A protein surface that mixes nonpolar side chains with charges, and helices with loops, poses a chemical problem: a binder must cover the oily parts without stranding polar groups away from water. The target here is a thioesterase domain-containing protein, and the binder is a 63-residue minibinder. All structures and outcomes are computed rather than measured, so real binding may differ.

Target sequence: MQEKTTKIIEGIKAVIGKEEQLSPSPFMNWLKPVAVAAEYGSLTFEYKIREEMTNPMGHLHGGVIAGIIDDIMGATVYSLEKSSYFVTVNLSVDYFAPAVLGDVIHATTKVVKEGKTVINVGCELWLPAKKRLLAKASSNLMRLH

Starting binder, the initial running best: MSEEEKRRKKGALLFLLAQFQALFEALGYSSEEIREKAREKAKEYRKDLSDEDIDEVIDYLLN

This is the structural model for those sequences.
Amino acid sequence: MQEKTTKIIEGIKAVIGKEEQLSPSPFMNWLKPVAVAAEYGSLTFEYKIREEMTNPMGHLHGGVIAGIIDDIMGATVYSLEKSSYFVTVNLSVDYFAPAVLGDVIHATTKVVKEGKTVINVGCELWLPAKKRLLAKASSNLMRLH
Amino acid sequence: MSEEEKRRKKGALLFLLAQFQALFEALGYSSEEIREKAREKAKEYRKDLSDEDIDEVIDYLLN
């Protein structure tokens, strides 16, 4: 079976391993993502944890984790080349383990259901150096218009 | 600039413009307006690419 791809996925592949501006959003650029892998229905971005991303316990802030996940899920939907704008309807995040300053983490998405009106996307956040699952998430994104 | 660097910058631009395309379509702009707005955003974000390189990315994205 021939693997499906899009022009946008091929563009993301061209920047794998390099820090490039990937979003018009100042918040998303503040996250400083690096593309690691891209295929139809799945993106992997890498992030380095900075001090300003930590909570008072010194752990990667749960709000930053949610922001990372929301960002890559949106990017994943855009990479499918839908002709419509999709908005997040919900985001559910289960937090399992901490990450700390200096850690390098991976967020990997998977499109679970590609509907005409609703796309369901899953995401796992990992600390690869320790093979540690940090968080798991699910979201529905709904087509506008 | 090297060909590898140019390809990388064009790939990043493609992904960035796709996000704007989706937004502009939702706002109801015409195909012609979207192309012109995409060019404006490309010049804002990628001053290091020639107009020809920018137009190639826009044509690839929108055609």

Problem 1. The starting binder has no reliable pose, so its contacts are unknown. If it took on G11S in helix 1 and Y60D in helix 3, would binding suffer?

Solution. Yes, predicted binding suffers. There is still no dependable interface to explain why, and both mutations are dropped.

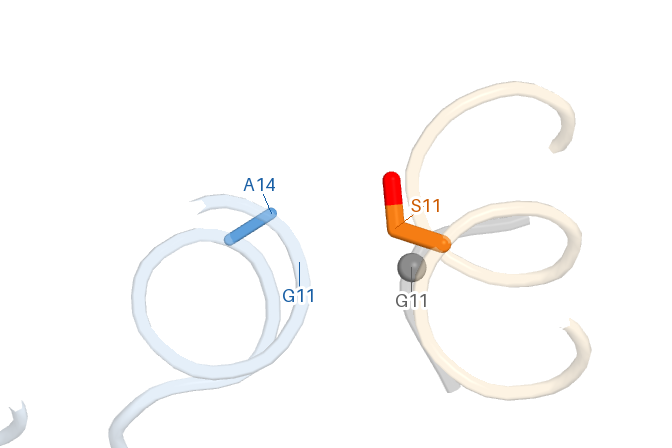
G11S near target G11 and A14, with the old side chain gray, the new one orange and target residues blue. The close-ups each come from a single predicted structure, whose polar contacts are dashed; the text goes by what most predictions agree on, which may be fewer bonds.

Problem 2. Should we expect L14D and A22Y, at helix 1 positions with unknown contacts, to boost binding?

Solution. No, expect a decline. The pose remains uncertain, leaving the cause open, and the start remains the running best.

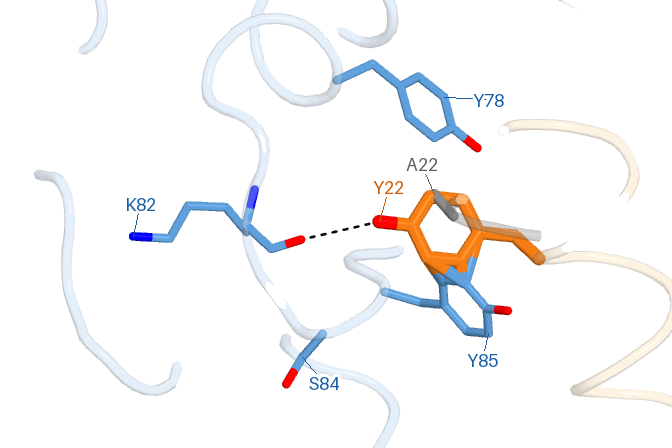
A22Y with target Y78, K82, S84 and Y85.

Problem 3. What do R8P in helix 1 and Y60L in helix 3, again without known contacts, do to affinity?

Solution. They raise predicted affinity greatly, and both enter the running best. A pose emerges with P8 against target V15 and K18, and L60 against target K7. Both nonpolar side chains may suit the hydrocarbon stems of these lysines, but their contributions are not separated.

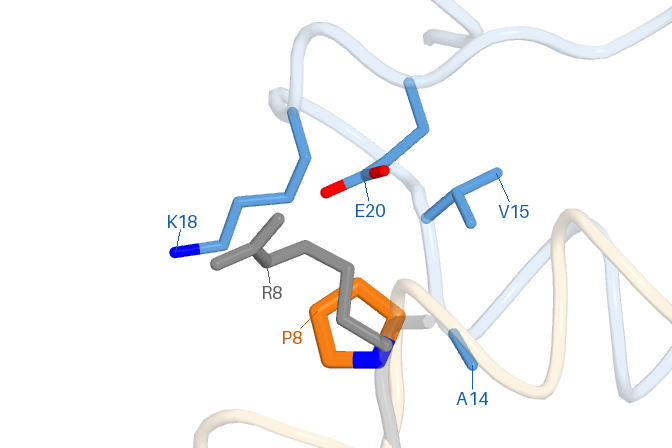
R8P with target A14, V15, K18 and E20.

Problem 4. Binder L61, in helix 3, grazes target K7. What happens to affinity when L61K is introduced?

Solution. Predicted affinity falls sharply, so L61 stays. K61 rests on target I8, and the backbone of binder L60 hydrogen-bonds to target K7, but binder D48 nears target E20. Repulsion between those acids, and a charge beside isoleucine, may outweigh the new bond.

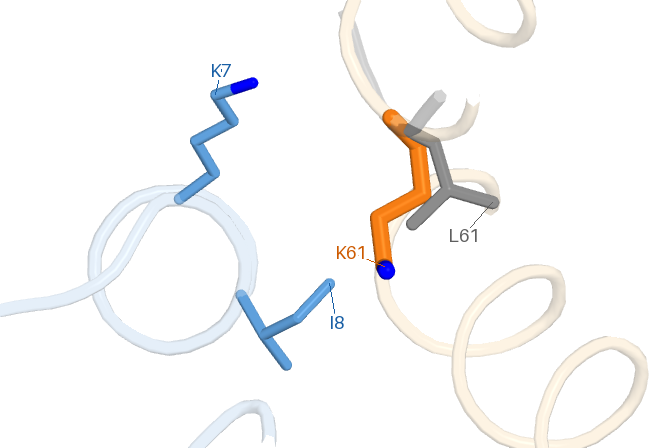
L61K with target K7 and I8.

Problem 5. In helix 1, binder P8 meets target V15 and K18, while binder A26 meets target Y85. How would binding shift with P8R and A26S?

Solution. It would likely weaken greatly, and neither is kept. The pose becomes uncertain. Arginine may be unwelcome near target K18, or serine may suit the aromatic ring less than alanine does.

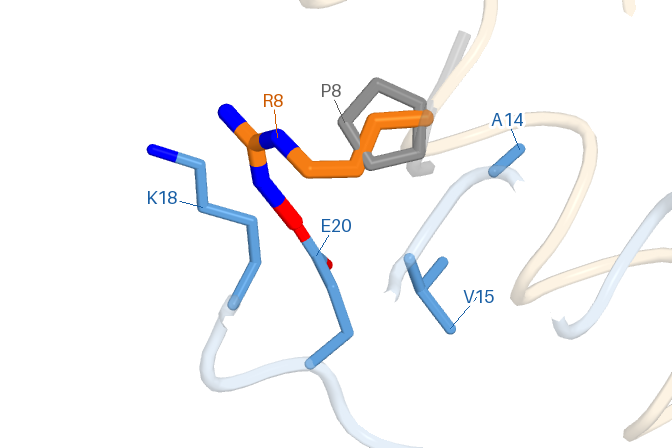
P8R with target A14, V15, K18 and E20.

Problem 6. Binder Y45, in helix 2, lies against target Q21 and P24. If Y45Q accompanied P8R, at the contact with target V15 and K18, would binding suffer?

Solution. Yes, predicted binding suffers badly, and the pair is discarded. Again no reliable pose forms. Suspicion falls on the shared P8R, though neither trial isolates it.

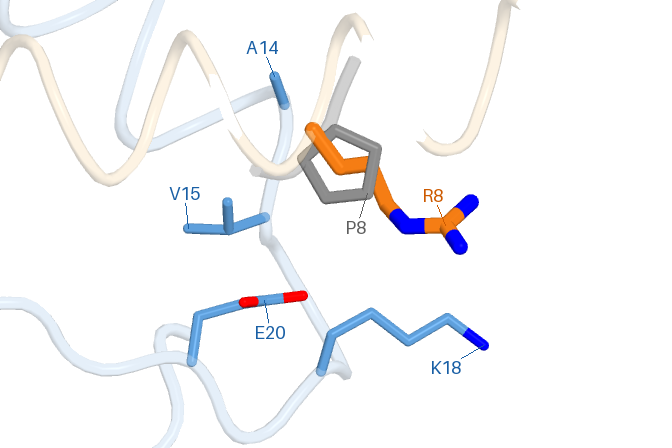
P8R beside target A14, V15, K18 and E20.

Problem 7. Binder loop residue R46 forms a salt bridge with target E20, and binder L61 brushes target K7. Should we expect R46Y and L61F to boost binding?

Solution. No, expect a steep decline, leaving the running best unchanged. The binder loses its defined placement. Tyrosine cannot replace arginine's charge, although the bulkier F61 could also be responsible.

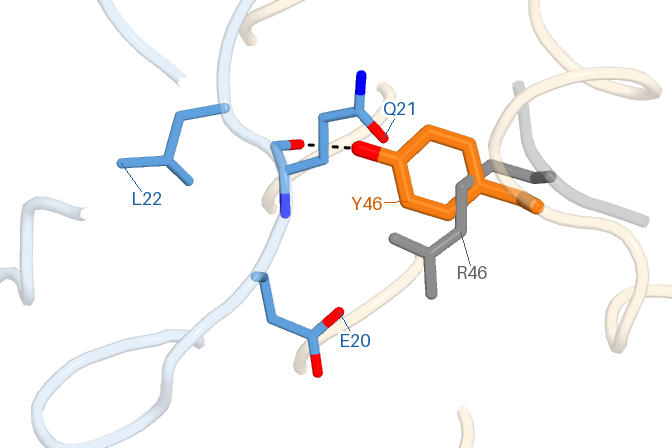
R46Y with target E20, Q21 and L22.

Problem 8. Binder G11 lightly touches the target's G11 and V15. What does G11S alone do to affinity?

Solution. It lowers predicted affinity greatly, so glycine stays. No dependable pose remains. The two helices probably approach too closely here to admit even serine's small side chain.

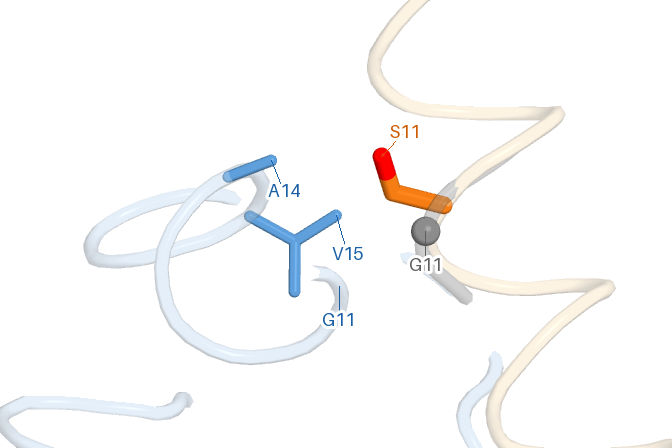
Binder G11S with target G11, A14 and V15.

Problem 9. Binder L14, in helix 1, leans on target K7. What happens to affinity with L14V?

Solution. Predicted affinity falls steeply, and leucine is retained. V14 meets target I8 instead, the backbones of binder L60 and L61 hydrogen-bond to target K7, and binder Y45 leaves target Q21. Valine, shorter and less suited to helices, may shift how the binder sits.

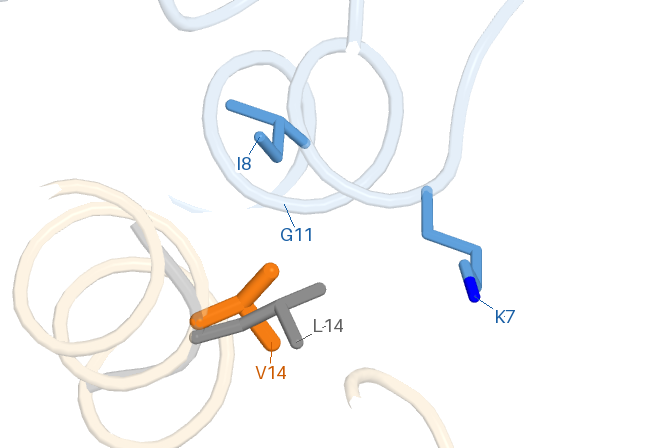
L14V with target K7, I8 and G11.

Problem 10. Binder R7, in helix 1, contacts target A14, and binder Y45 contacts target Q21 and P24. How would binding shift with R7N and Y45F?

Solution. It would likely weaken, so neither is adopted. F45 keeps both partners, while N7 hardly reaches target A14. Either the arginine's replacement or the missing tyrosine hydroxyl could matter.

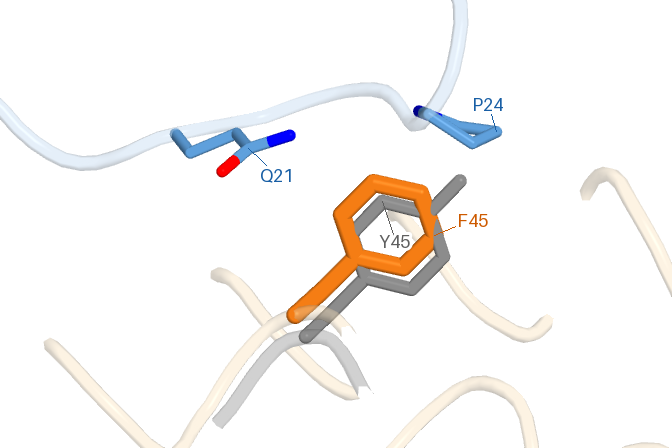
Y45F with target Q21 and P24.

Problem 11. Binder K9, in helix 1, forms a salt bridge with target E20. If K9N were made, would binding suffer?

Solution. Yes, predicted binding suffers severely, and K9 stays. The pose turns unreliable, probably because short, neutral asparagine cannot supply the charge pairing.

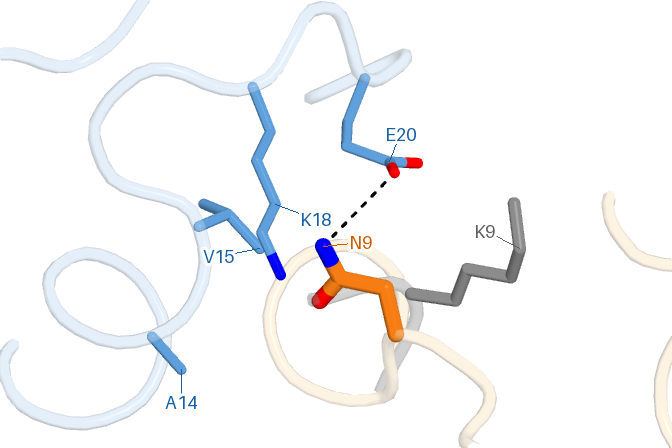
K9N with target A14, V15, K18 and E20.

Problem 12. Binder A26 touches target Y85, while its helix 1 neighbor L27 has no consistent target contact. Should we expect A26Y and L27Q to boost binding?

Solution. Yes, a boost is likely, and both join the running best. Y26 spans target loop residues Y85, L144 and H145, while Q27 finds no steady partner. The ring's wider coverage is a plausible cause, though it is not tested alone.

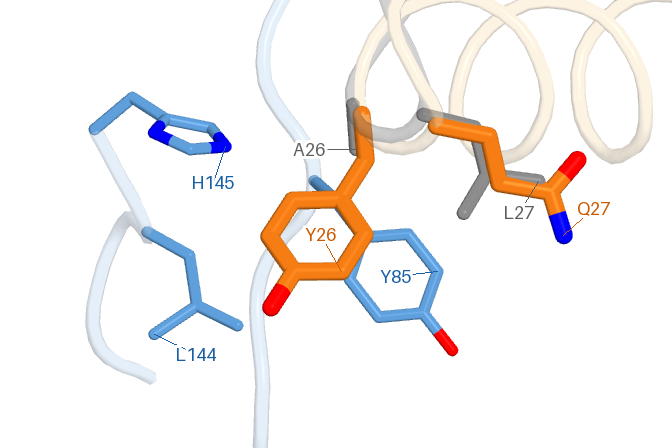
A26Y and L27Q with target Y85, L144 and H145.

Problem 13. Binder P8 sits against target V15 and K18. What does P8K do to affinity?

Solution. It lowers predicted affinity sharply, so proline stays. This single mutation is enough to unsettle the pose. A compact, rigid ring probably fits here better than a long, positive side chain beside target K18.

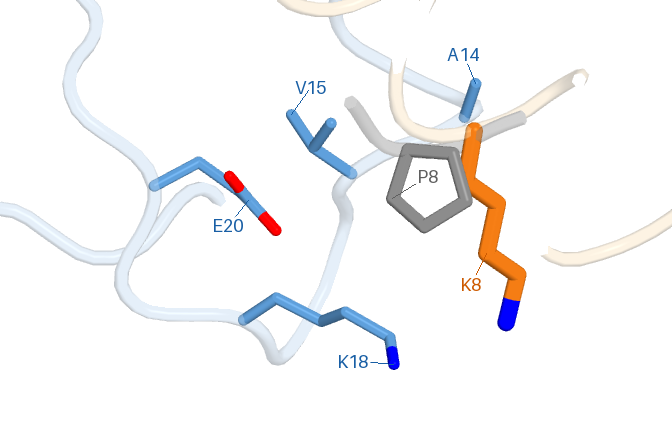
P8K with target A14, V15, K18 and E20.

Problem 14. Binder Y26 covers target Y85, L144 and H145, and binder L61 skims target K7. What happens to affinity with Y26N and L61D?

Solution. Predicted affinity falls a long way, and both are dropped. With no trustworthy pose, the cause could be the lost aromatic surface, the new charge in helix 3, or both.

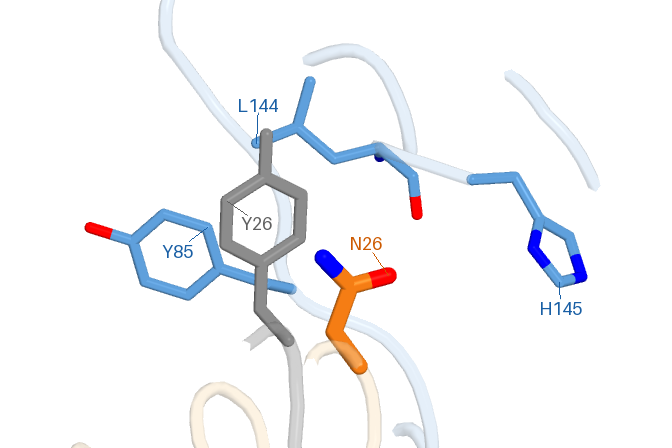
Y26N with target Y85, L144 and H145.

Problem 15. Binder P8 contacts target V15 and K18, and binder L16, also in helix 1, contacts target S23 and P24. How would binding shift with P8I and L16Q?

Solution. It would probably weaken greatly, so the running best stands. I8 now meets target K18 and E20, and Q16 meets target Q21, L22 and S23. Binder Q19, R46 and L60 gain contacts, while binder R7, A12 and Y45 lose some. This suggests a less favorable seating, which either mutation might cause.

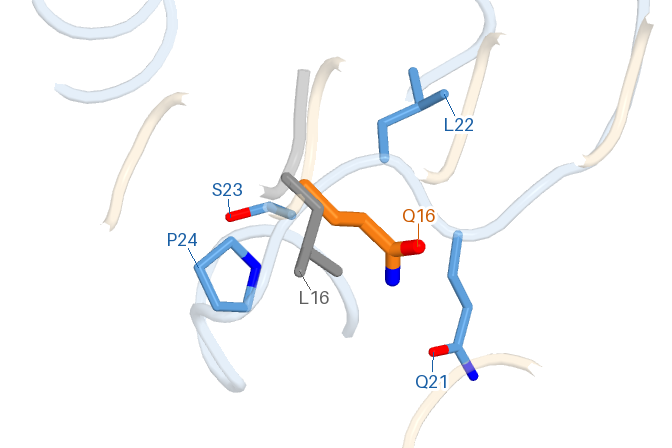
L16Q with target Q21, L22, S23 and P24.

Problem 16. Binder L16 rests on target S23 and P24, and binder E25, further along helix 1, just reaches target S83. If L16I and E25N were made, would binding suffer?

Solution. No, predicted binding actually improves, and both are carried forward. I16 contacts the target loop from Q21 through P24, N25 hydrogen-bonds to the backbone of target S83, and binder F15 gains target Y78. Broader nonpolar packing and the amide's bond may each help.

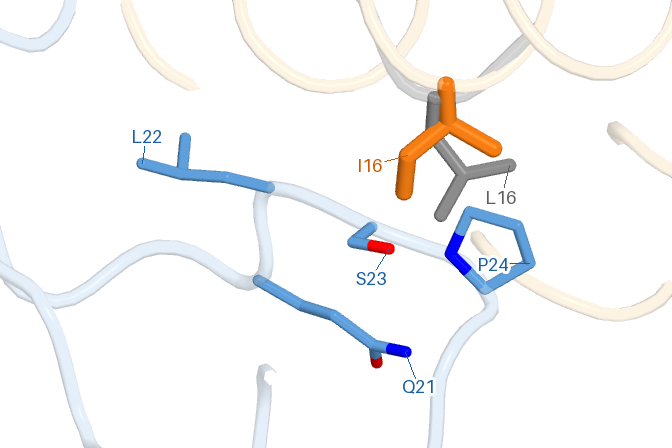
L16I with target Q21, L22, S23 and P24.

Problem 17. Binder I16 lies along target Q21 through P24. Should we expect I16M to boost binding?

Solution. Yes, a boost is likely, and M16 enters the running best. It touches the same residues, and binder F15 loses target Y78, so the contacts do not explain the gain. Flexible, unbranched methionine may follow the loop more comfortably.

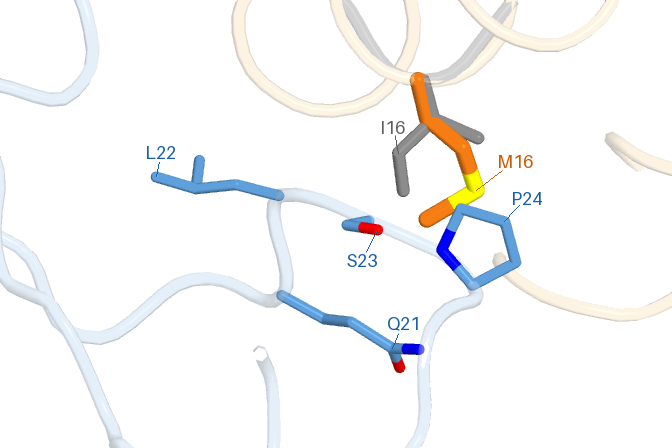
I16M with target Q21, L22, S23 and P24.

Problem 18. Binder R7 lies against target A14. What does R7A do to affinity?

Solution. Nothing meaningful: predicted affinity holds steady, and the running best keeps R7. A7 only grazes target A14, and binder P8 loses target V15. Arginine's packing therefore seems dispensable, and its loss is unlikely to explain trial 10 alone.

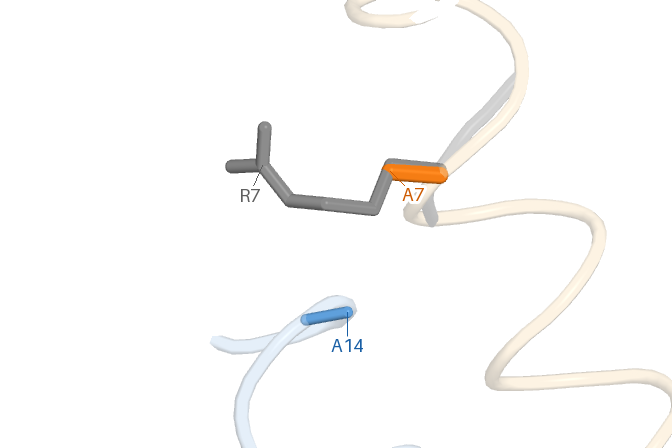
R7A with target A14.

The overall best comes from trial 17 and carries R8P, L16M, E25N, A26Y, L27Q and Y60L. It has a confidently modelled interface and is predicted to bind far better than the start.

Final binder: MSEEEKRPKKGALLFMLAQFQALFNYQGYSSEEIREKAREKAKEYRKDLSDEDIDEVIDLLLN

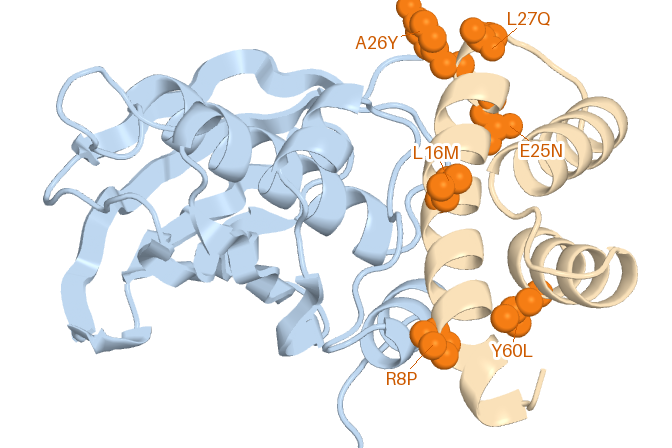
The final complex, with the target pale blue, the binder pale orange and side chains that differ from the start as orange spheres.

The predictions favor an interface carried mainly by binder helix 1. Facing the target stretch from K7 to K18, they favor a compact proline at binder position 8, glycine at 11 and leucine at 14. Binder F15, never varied, adds nonpolar contact with target I8, I12, L22 and A75, while binder L60 meets target K7 from helix 3.

Along the target loop from E20 to P24, they favor positive charges at binder positions 9 and 46, flexible nonpolar methionine at 16, and possibly tyrosine at 45. Paired mutations also suggest an amide at 25 for the backbone of target S83, and an aromatic ring at 26 for target Y85, L144 and H145. Position 7 tolerates alanine. The predictions argue against a positive charge at 8 or 61, added bulk at 11, a shorter side chain at 14, and removing the charges that pair with target E20.